# Fitting a minibinder to a GCN5-related N-acetyltransferase

The binder covers a patch of helices and adjoining loops, mixing hydrophobic and charged side chains, on a GCN5-related N-acetyltransferase from Desulfuromonadales. It is a 90-residue minibinder that faces this surface with its first and third helices. All structures and changes in binding described here are computationally predicted, not measured.

Target sequence: MDILDATVADAAEIIELQKLAFLSEALIYDDYAIPPLTQTVDDLLPDFERTTILKAVSGGKIIGSVKGCMKEGICLIGRLMVHPDFRRQGIGARLMGAIEARFDTTQAWELFTGELSLGNMRLYERLGYVVTRTESFDGSSFAVVIMSKARQQ

Starting binder: SAGRRRNWRLILEGARRVFDIALRRLRARGDRRLARRLQRAFSRFKRELLRVIGTGAYSRAADRAFDDFLDVLEEVYKNVDDLLESLRAA

Predicted structure:
């Protein structure tokens, strides 16, 4: 398995993976209209110019992805996903390590995740992230959790 | 610190809510075997966590029980999401 830069040629495959990877989120939150499940290829294309997108490739297929960008001195990490059949094998940790290394001069890495996304929160905790705040949204029965890790060097 | 520290109250609340949702879905499908596995894993985690929840202290036993619960939970996701199966068939 290799972790590589994704390009616009990968956009359709990334959207397909995203639909599979976020179904567990939709099930737990009882919301099949969450942004990862409704985003189109056209919606994703600008991100290739604005963010770094990484892909985990095994057997010629994209089985994971993550993206990151700088905002006001902080690296924002998002859209971490691993194909359901490849979870719990350390691929998420490898993707996080790779995106963190791409932004290794940042003051901190920051992300958010749903409060019921237990696997992701467990992964981030093991990587040294801590919860810094919780935010509630109107019309939602759950909150999002903001997690951050300060760069040690 | 003397090891990894945990916000056990936040973790317990999230785990309980996810357990309730997942258990409901398994029972609706009649999957009694996986439901029992999930119940046992959550019960072990809750038991170990309650020993340390008020202190915030790290507990290797609670930590392992949480990981075991997450492993069973992942199996639940793979087996009860009818939409996932529909997307794979396409």
């Amino acid at each position: 398995m290799d972790i590589l830069d994704a390009t616009v040629a990968d956009a359709a495959e990334i959207i397909e993976l995203q639909k599979l990877a976020f179904l567990s989120e939709a099930l737990i939150y009882d919301d099949y209209a969450i942004p990862p499940l409704t985003q189109t290829v056209d919606d994703l294309l600008p991100d290739f110019e604005r963010t770094t997108i990484l892909k985990a490739v095994s057997g010629g297929k994209i089985i994971g992805s993550v993206k990151g960008c700088m905002k006001e001195g902080i690296c924002l990490i998002g859209r971490l996903m691993v194909h359901p059949d490849f979870r719990r094998q350390g691929i998420g940790a490898r993707l996080m390590g790779a995106i963190e290394a791409r932004f290794d001069t940042t003051q901190a890495w920051e992300l958010f995740t749903g409060e019921l996304s237990l696997g992701n929160m467990r992964l981030y905790e093991r990587l040294g992230y801590v919860v810094t705040r919780t935010e509630s949204f109107d019309g939602s029965s759950f909150a999002v959790v903001i997690m951050s890790k300060a760069r040690q060097q | 610190s003397a090891g990894r520290r945990r916000n056990w109250r936040l973790i317990l609340e999230g785990a309980r809510r996810v357990f309730d949702i997942a258990l409901r879905r398994l029972r609706a499908r009649g999957d009694r075997r996986l439901a029992r596995r999930l119940q046992r894993a959550f019960s072990r985690f809750k038991r170990e966590l309650l020993r340390v929840i008020g202190t915030g202290a790290y507990s290797r036993a609670a930590d392992r029980a949480f990981d075991d619960f997450l492993d069973v939970l992942e199996e639940v996701y793979k087996n009860v999401d009818d939409l996932l199966e529909s997307l794979r068939a396409a």

Each mutant carries one replacement in the binder and is compared with the current lead, the best design up to that point.

## 1. Arg6 to Lys

Replacing Arg6 with Lys in the first helix leaves the ranking about the same. Both side chains pack against the target's Glu125 and form a salt bridge with it. Lysine avoids a close approach to the target's like-charged Arg122, but to no evident benefit, so Arg6 stays.

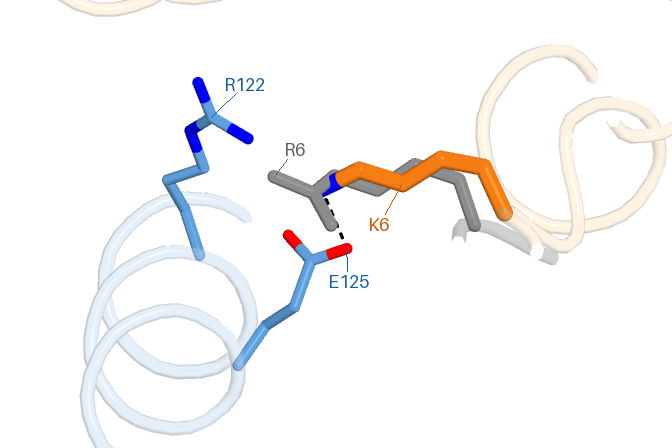
Arg6 to Lys beside the target's Arg122 and Glu125, with the old side chain in gray, the new one in orange and target residues in blue. Here and below, any dashes link polar atoms that lie close in one sampled model; some don't hold up in repeat predictions, and the text doesn't count them.

## 2. Val80 to Ile

With Val80 changed to Ile in the third helix, the mutant ranks level with the current lead. Either residue rests on the target's Leu27, and the extra carbon finds no new partner. Valine is kept.

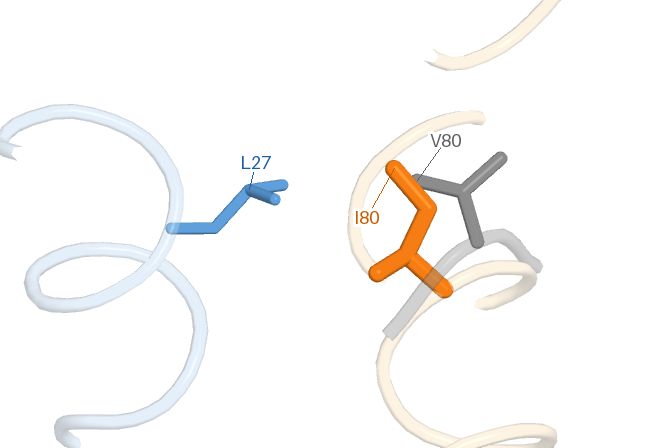
Val80 to Ile, with the target's Leu27.

## 3. Tyr77 to Arg

Changing Tyr77 to Arg is strongly disfavored by the calculation. In the third helix, tyrosine lies against the target's Ser24 and Ile28, whereas the mutant cannot be placed reliably. A flexible, charged chain is probably a poor substitute for a flat ring on this surface.

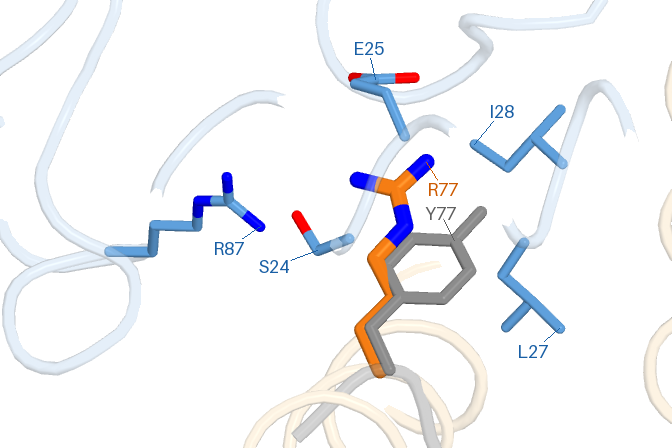
Tyr77 to Arg, with the target's Ser24, Glu25, Leu27, Ile28 and Arg87.

## 4. Leu70 to Gln

The Leu70 to Gln mutant ranks far lower. Leucine, in the third helix, packs against the target's Leu118 and Arg122; with glutamine, no dependable complex emerges. A neutral amide may give up that packing without supplying a strong interaction in return.

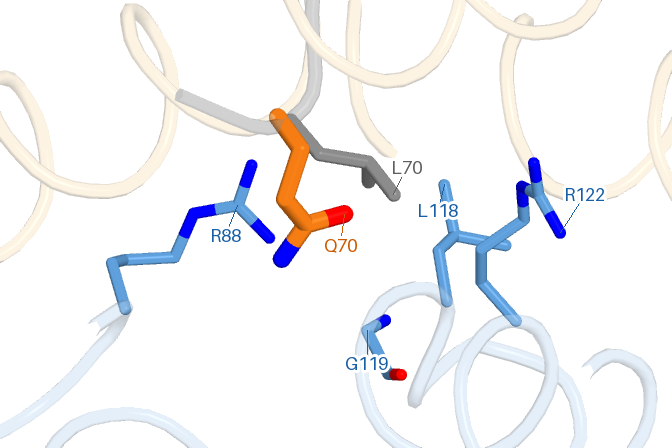
Leu70 to Gln, with the target's Arg88, Leu118, Gly119 and Arg122.

## 5. Lys78 to Arg

Swapping Lys78 for Arg is neither favored nor disfavored. Both residues only graze the target's Pro84 and Asp85 from the third helix, so a replacement that preserves the charge has little to alter. The starting design remains the current lead.

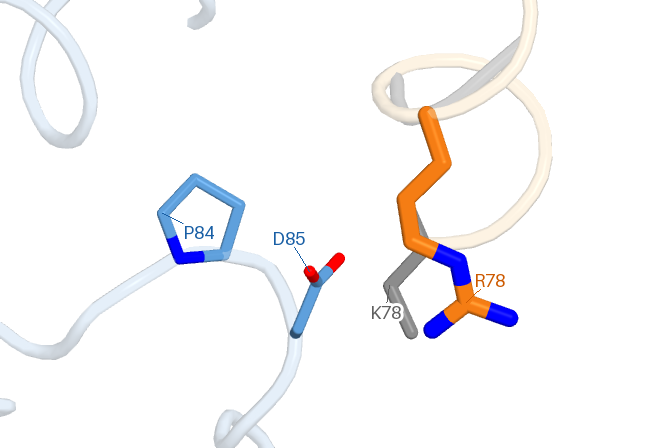
Lys78 to Arg, with the target's Pro84 and Asp85.

## 6. Arg25 to Met

Replacing Arg25 with Met in the first helix ranks higher. Arginine packs on the target's Leu27, hydrogen-bonds to its backbone and forms a salt bridge with the target's Asp30. Methionine keeps only the packing, while the binder's Leu10 gains contact with the target's Val131 and Val145.

Exposed salt bridges often contribute little, since water competes for both partners, and a nonpolar neighbor may suit Leu27 better. Met25 is carried forward.

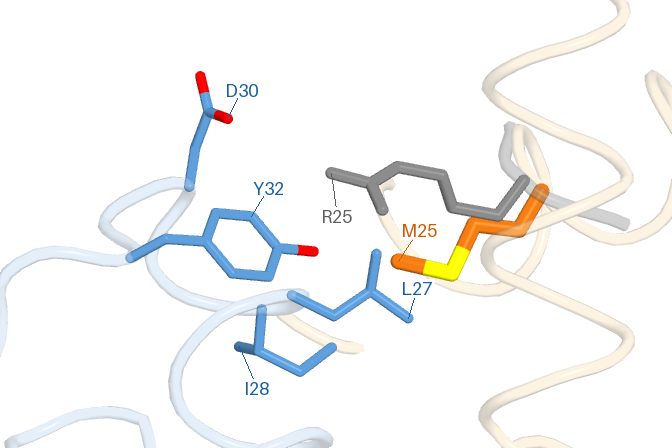
Arg25 to Met, with the target's Leu27, Ile28, Asp30 and Tyr32.

## 7. Val18 to Phe

The calculation heavily disfavors Val18 to Phe. Valine projects from the first helix into a hydrophobic cluster formed by the target's Ile28, Leu116 and Leu118. The mutant's placement is uncertain, which suggests that the ring is too large for this space.

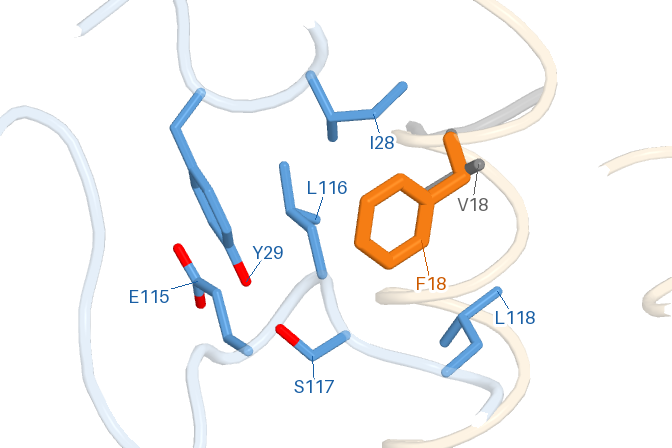
Val18 to Phe, laid onto the earlier design's pose, with the target's Ile28, Tyr29, Glu115, Leu116, Ser117 and Leu118.

## 8. Ile21 to Arg

Turning Ile21 into Arg ranks much lower. Isoleucine sits one helical turn beyond the binder's Val18 and also touches the target's Ile28. Arginine gives no trustworthy binding arrangement, plausibly because it brings a charge to a nonpolar contact.

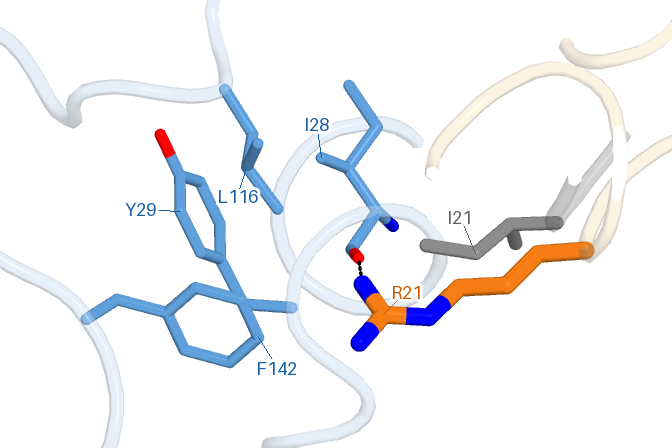
Ile21 to Arg, with the target's Ile28, Tyr29, Leu116 and Phe142.

## 9. Gly14 to Ser

Gly14 to Ser, in the first helix, is favored by the calculation. Glycine hardly reaches the target's Glu115, Leu116 and Leu118, but serine hydrogen-bonds to the backbone of Glu115. The binder's Asn7 also gains hydrogen bonds to the target backbone at Tyr129 and Val131, while its Arg6 loses the salt bridge to the target's Glu125.

A small polar group seems to use space that glycine leaves empty, though the neighboring shifts may contribute. Ser14 joins Met25 in the current lead.

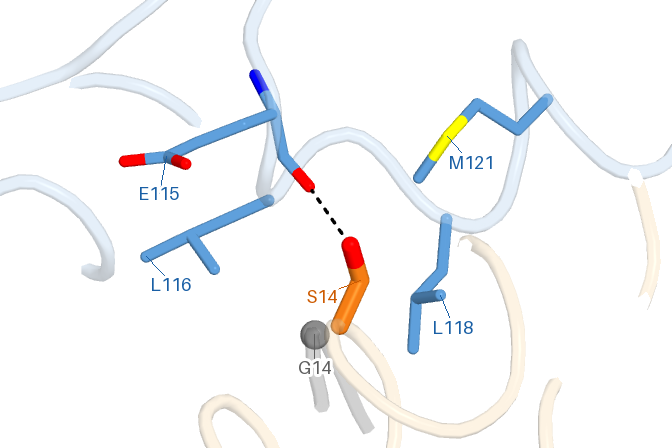
Gly14 to Ser, with the target's Glu115, Leu116, Leu118 and Met121.

## 10. Asp67 to Leu

When Asp67 becomes Leu, the design ranks far lower. This third-helix aspartate forms salt bridges with the target's Arg88, Arg122 and Arg126. Leucine cannot balance that concentration of positive charge, a likely reason why the mutant finds no reliable position.

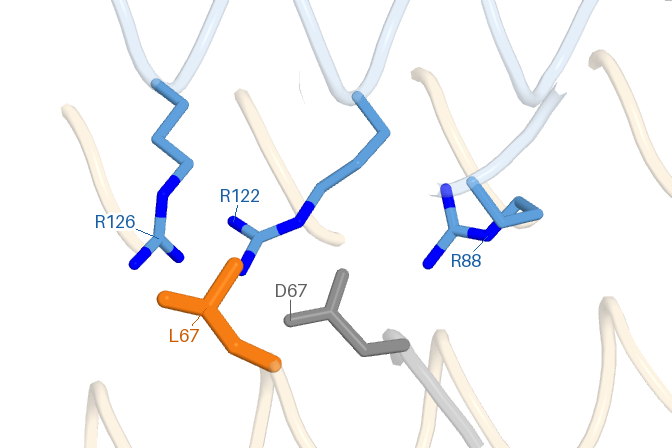
Asp67 to Leu, laid onto the earlier design's pose, with the target's Arg88, Arg122 and Arg126.

## 11. Val18 to Trp

The Val18 to Trp replacement is strongly disfavored. Tryptophan retains contact with the target's Ile28 and Leu118, reaches its Ser24 and Glu25, and hydrogen-bonds to the backbone of its Leu116. However, the binder's Ser14 and Arg17 both lose their bonds to the target's Glu115.

As with phenylalanine, bulk is the probable problem. A residue can add contacts of its own while displacing those of its neighbors.

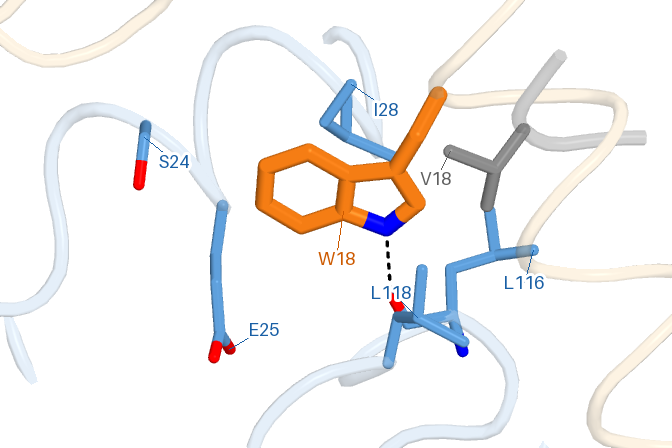
Val18 to Trp, with the target's Ser24, Glu25, Ile28, Leu116 and Leu118.

## 12. Ser14 to Tyr

Putting Tyr in place of Ser14 drops the design far below the current lead. The ring packs against the target's Glu115, Met121 and Val145, but the backbone hydrogen bond disappears, and the binder's Leu10 loses touch with Val145. The site apparently has room for a small hydroxyl-bearing residue and accommodates a large one poorly.

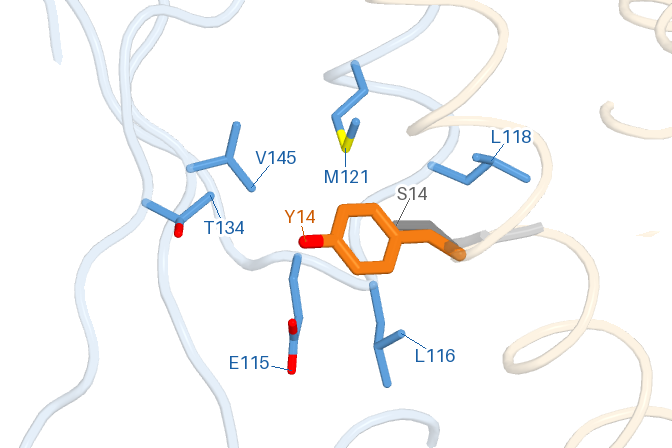
Ser14 to Tyr, with the target's Glu115, Leu116, Leu118, Met121, Thr134 and Val145.

## 13. Asp63 to Glu

Lengthening Asp63 to Glu is heavily disfavored by the calculation. From the third helix, aspartate forms salt bridges with the target's Arg122 and Arg126, close to its like-charged Glu125. Glutamate keeps the charge yet yields no dependable complex. Reach may therefore matter, although the contacts do not establish why the penalty is so large.

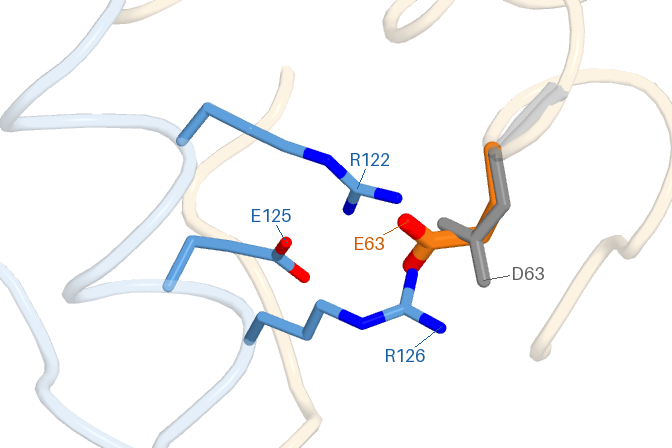
Asp63 to Glu, laid onto the earlier design's pose, with the target's Arg122, Glu125 and Arg126.

## 14. Leu70 to Glu

The Leu70 to Glu mutant ranks higher. In the current lead, leucine packs against the target's Arg88, Leu118, Gly119 and Arg122. Glutamate still lies along Arg88 and forms a salt bridge with Arg122. Nearby, the binder's Glu74 switches its salt bridge from the target's Arg87 to Arg88, and the binder's Asp67 lets go of the target's Arg126.

Glutamine has nearly the same shape and ranked far lower, so negative charge plausibly repays the lost packing. That comparison is imperfect, because glutamine was tried before Met25 and Ser14 were present. Glu70 is carried forward.

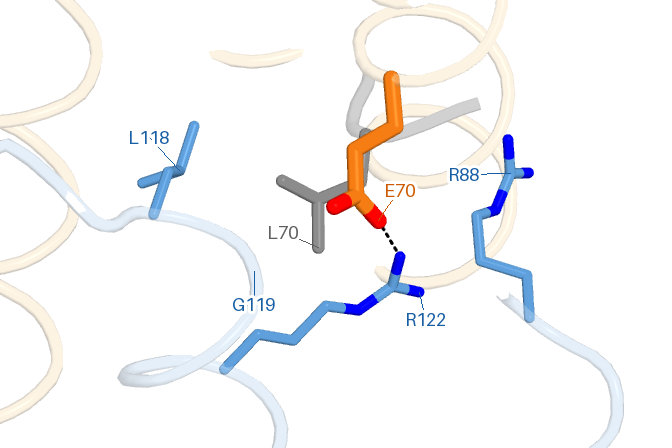
Leu70 to Glu, with the target's Arg88, Leu118, Gly119 and Arg122.

## 15. Asp63 to Gln

Exchanging Asp63 for Gln ranks far lower. Glutamine cannot reproduce the salt bridges to the target's Arg122 and Arg126, and its placement is unresolved. Since glutamate also fared poorly, the site seems to need aspartate's short reach, probably along with its charge.

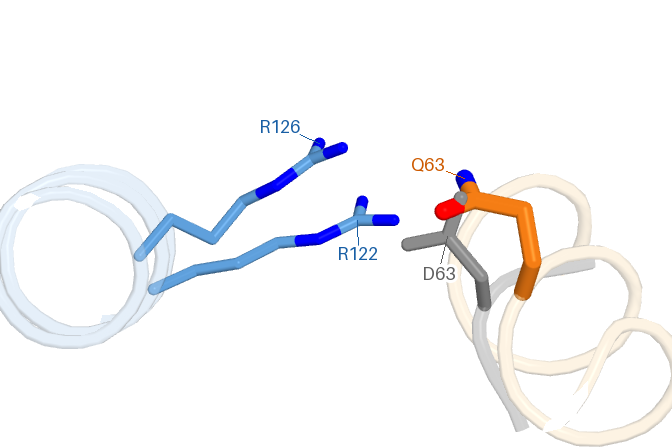
Asp63 to Gln, laid onto the earlier design's pose, with the target's Arg122 and Arg126.

## 16. Asp81 to Val

Asp81 to Val is strongly disfavored. This third-helix aspartate now only brushes the target's Leu23, yet the mutant has no reliable placement. The contacts do not explain this result; valine's modest tendency to form helices is one possibility.

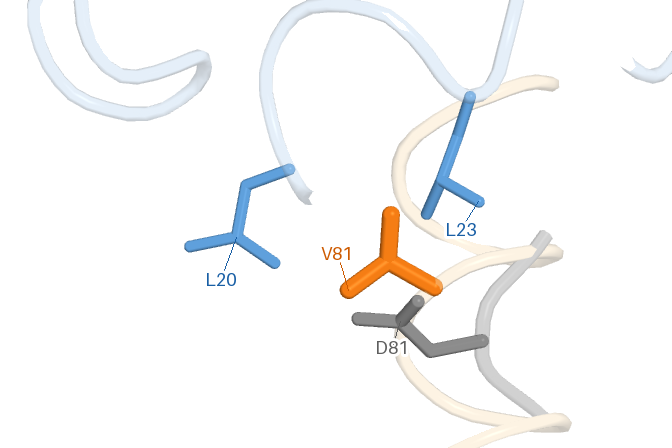
Asp81 to Val, with the target's Leu20 and Leu23.

## 17. Val18 to Asp

With Asp replacing Val18, the design ranks much lower. Valine nestles against the target's Ile28 and Leu116, while the mutant gives no convincing complex. Aspartate is similar in size, so the likely cost is burying a charge among nonpolar groups.

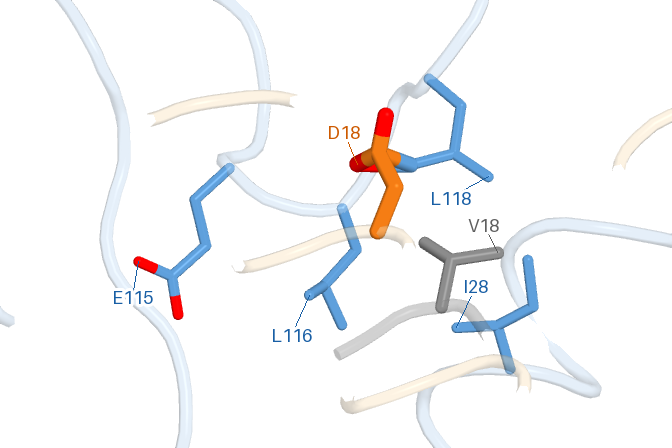
Val18 to Asp, with the target's Ile28, Glu115, Leu116 and Leu118.

## The resulting design

The best design combines Arg25 to Met, Gly14 to Ser and Leu70 to Glu. It ranks far higher than the start, and its interface is predicted with confidence.

Final binder: SAGRRRNWRLILESARRVFDIALRMLRARGDRRLARRLQRAFSRFKRELLRVIGTGAYSRAADRAFDDFEDVLEEVYKNVDDLLESLRAA

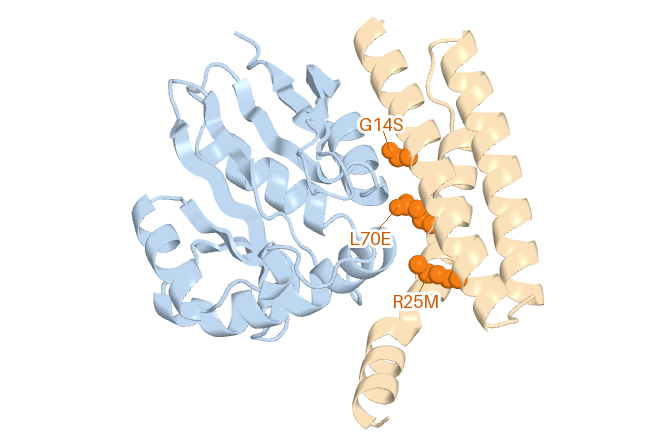
The whole final complex, with the target in pale blue, the binder in pale orange and side chains that differ from the start as orange spheres.

## What this target wants from a binder

The predictions favor nonpolar cover for the target's Leu27, Ile28 and Leu116. The binder supplies a compact Val18, with Ile21, Met25 and the ring of Tyr77 alongside; its position 80 accepts Val or Ile. At binder position 14, they favor a small hydrogen-bonding residue, serine, facing the backbone of the target's Glu115.

Against the target's Arg88, Arg122 and Arg126, the predictions favor acidic binder residues: a short Asp at 63, Asp at 67 and Glu at 70. Binder positions 6 and 78 tolerate either Lys or Arg.

The calculation disfavors aromatic bulk at binder positions 14 and 18, Asp at 18, Arg at 21 or 77, a longer side chain at 63, Leu at 67, Gln at 70 and, for unclear reasons, Val at 81.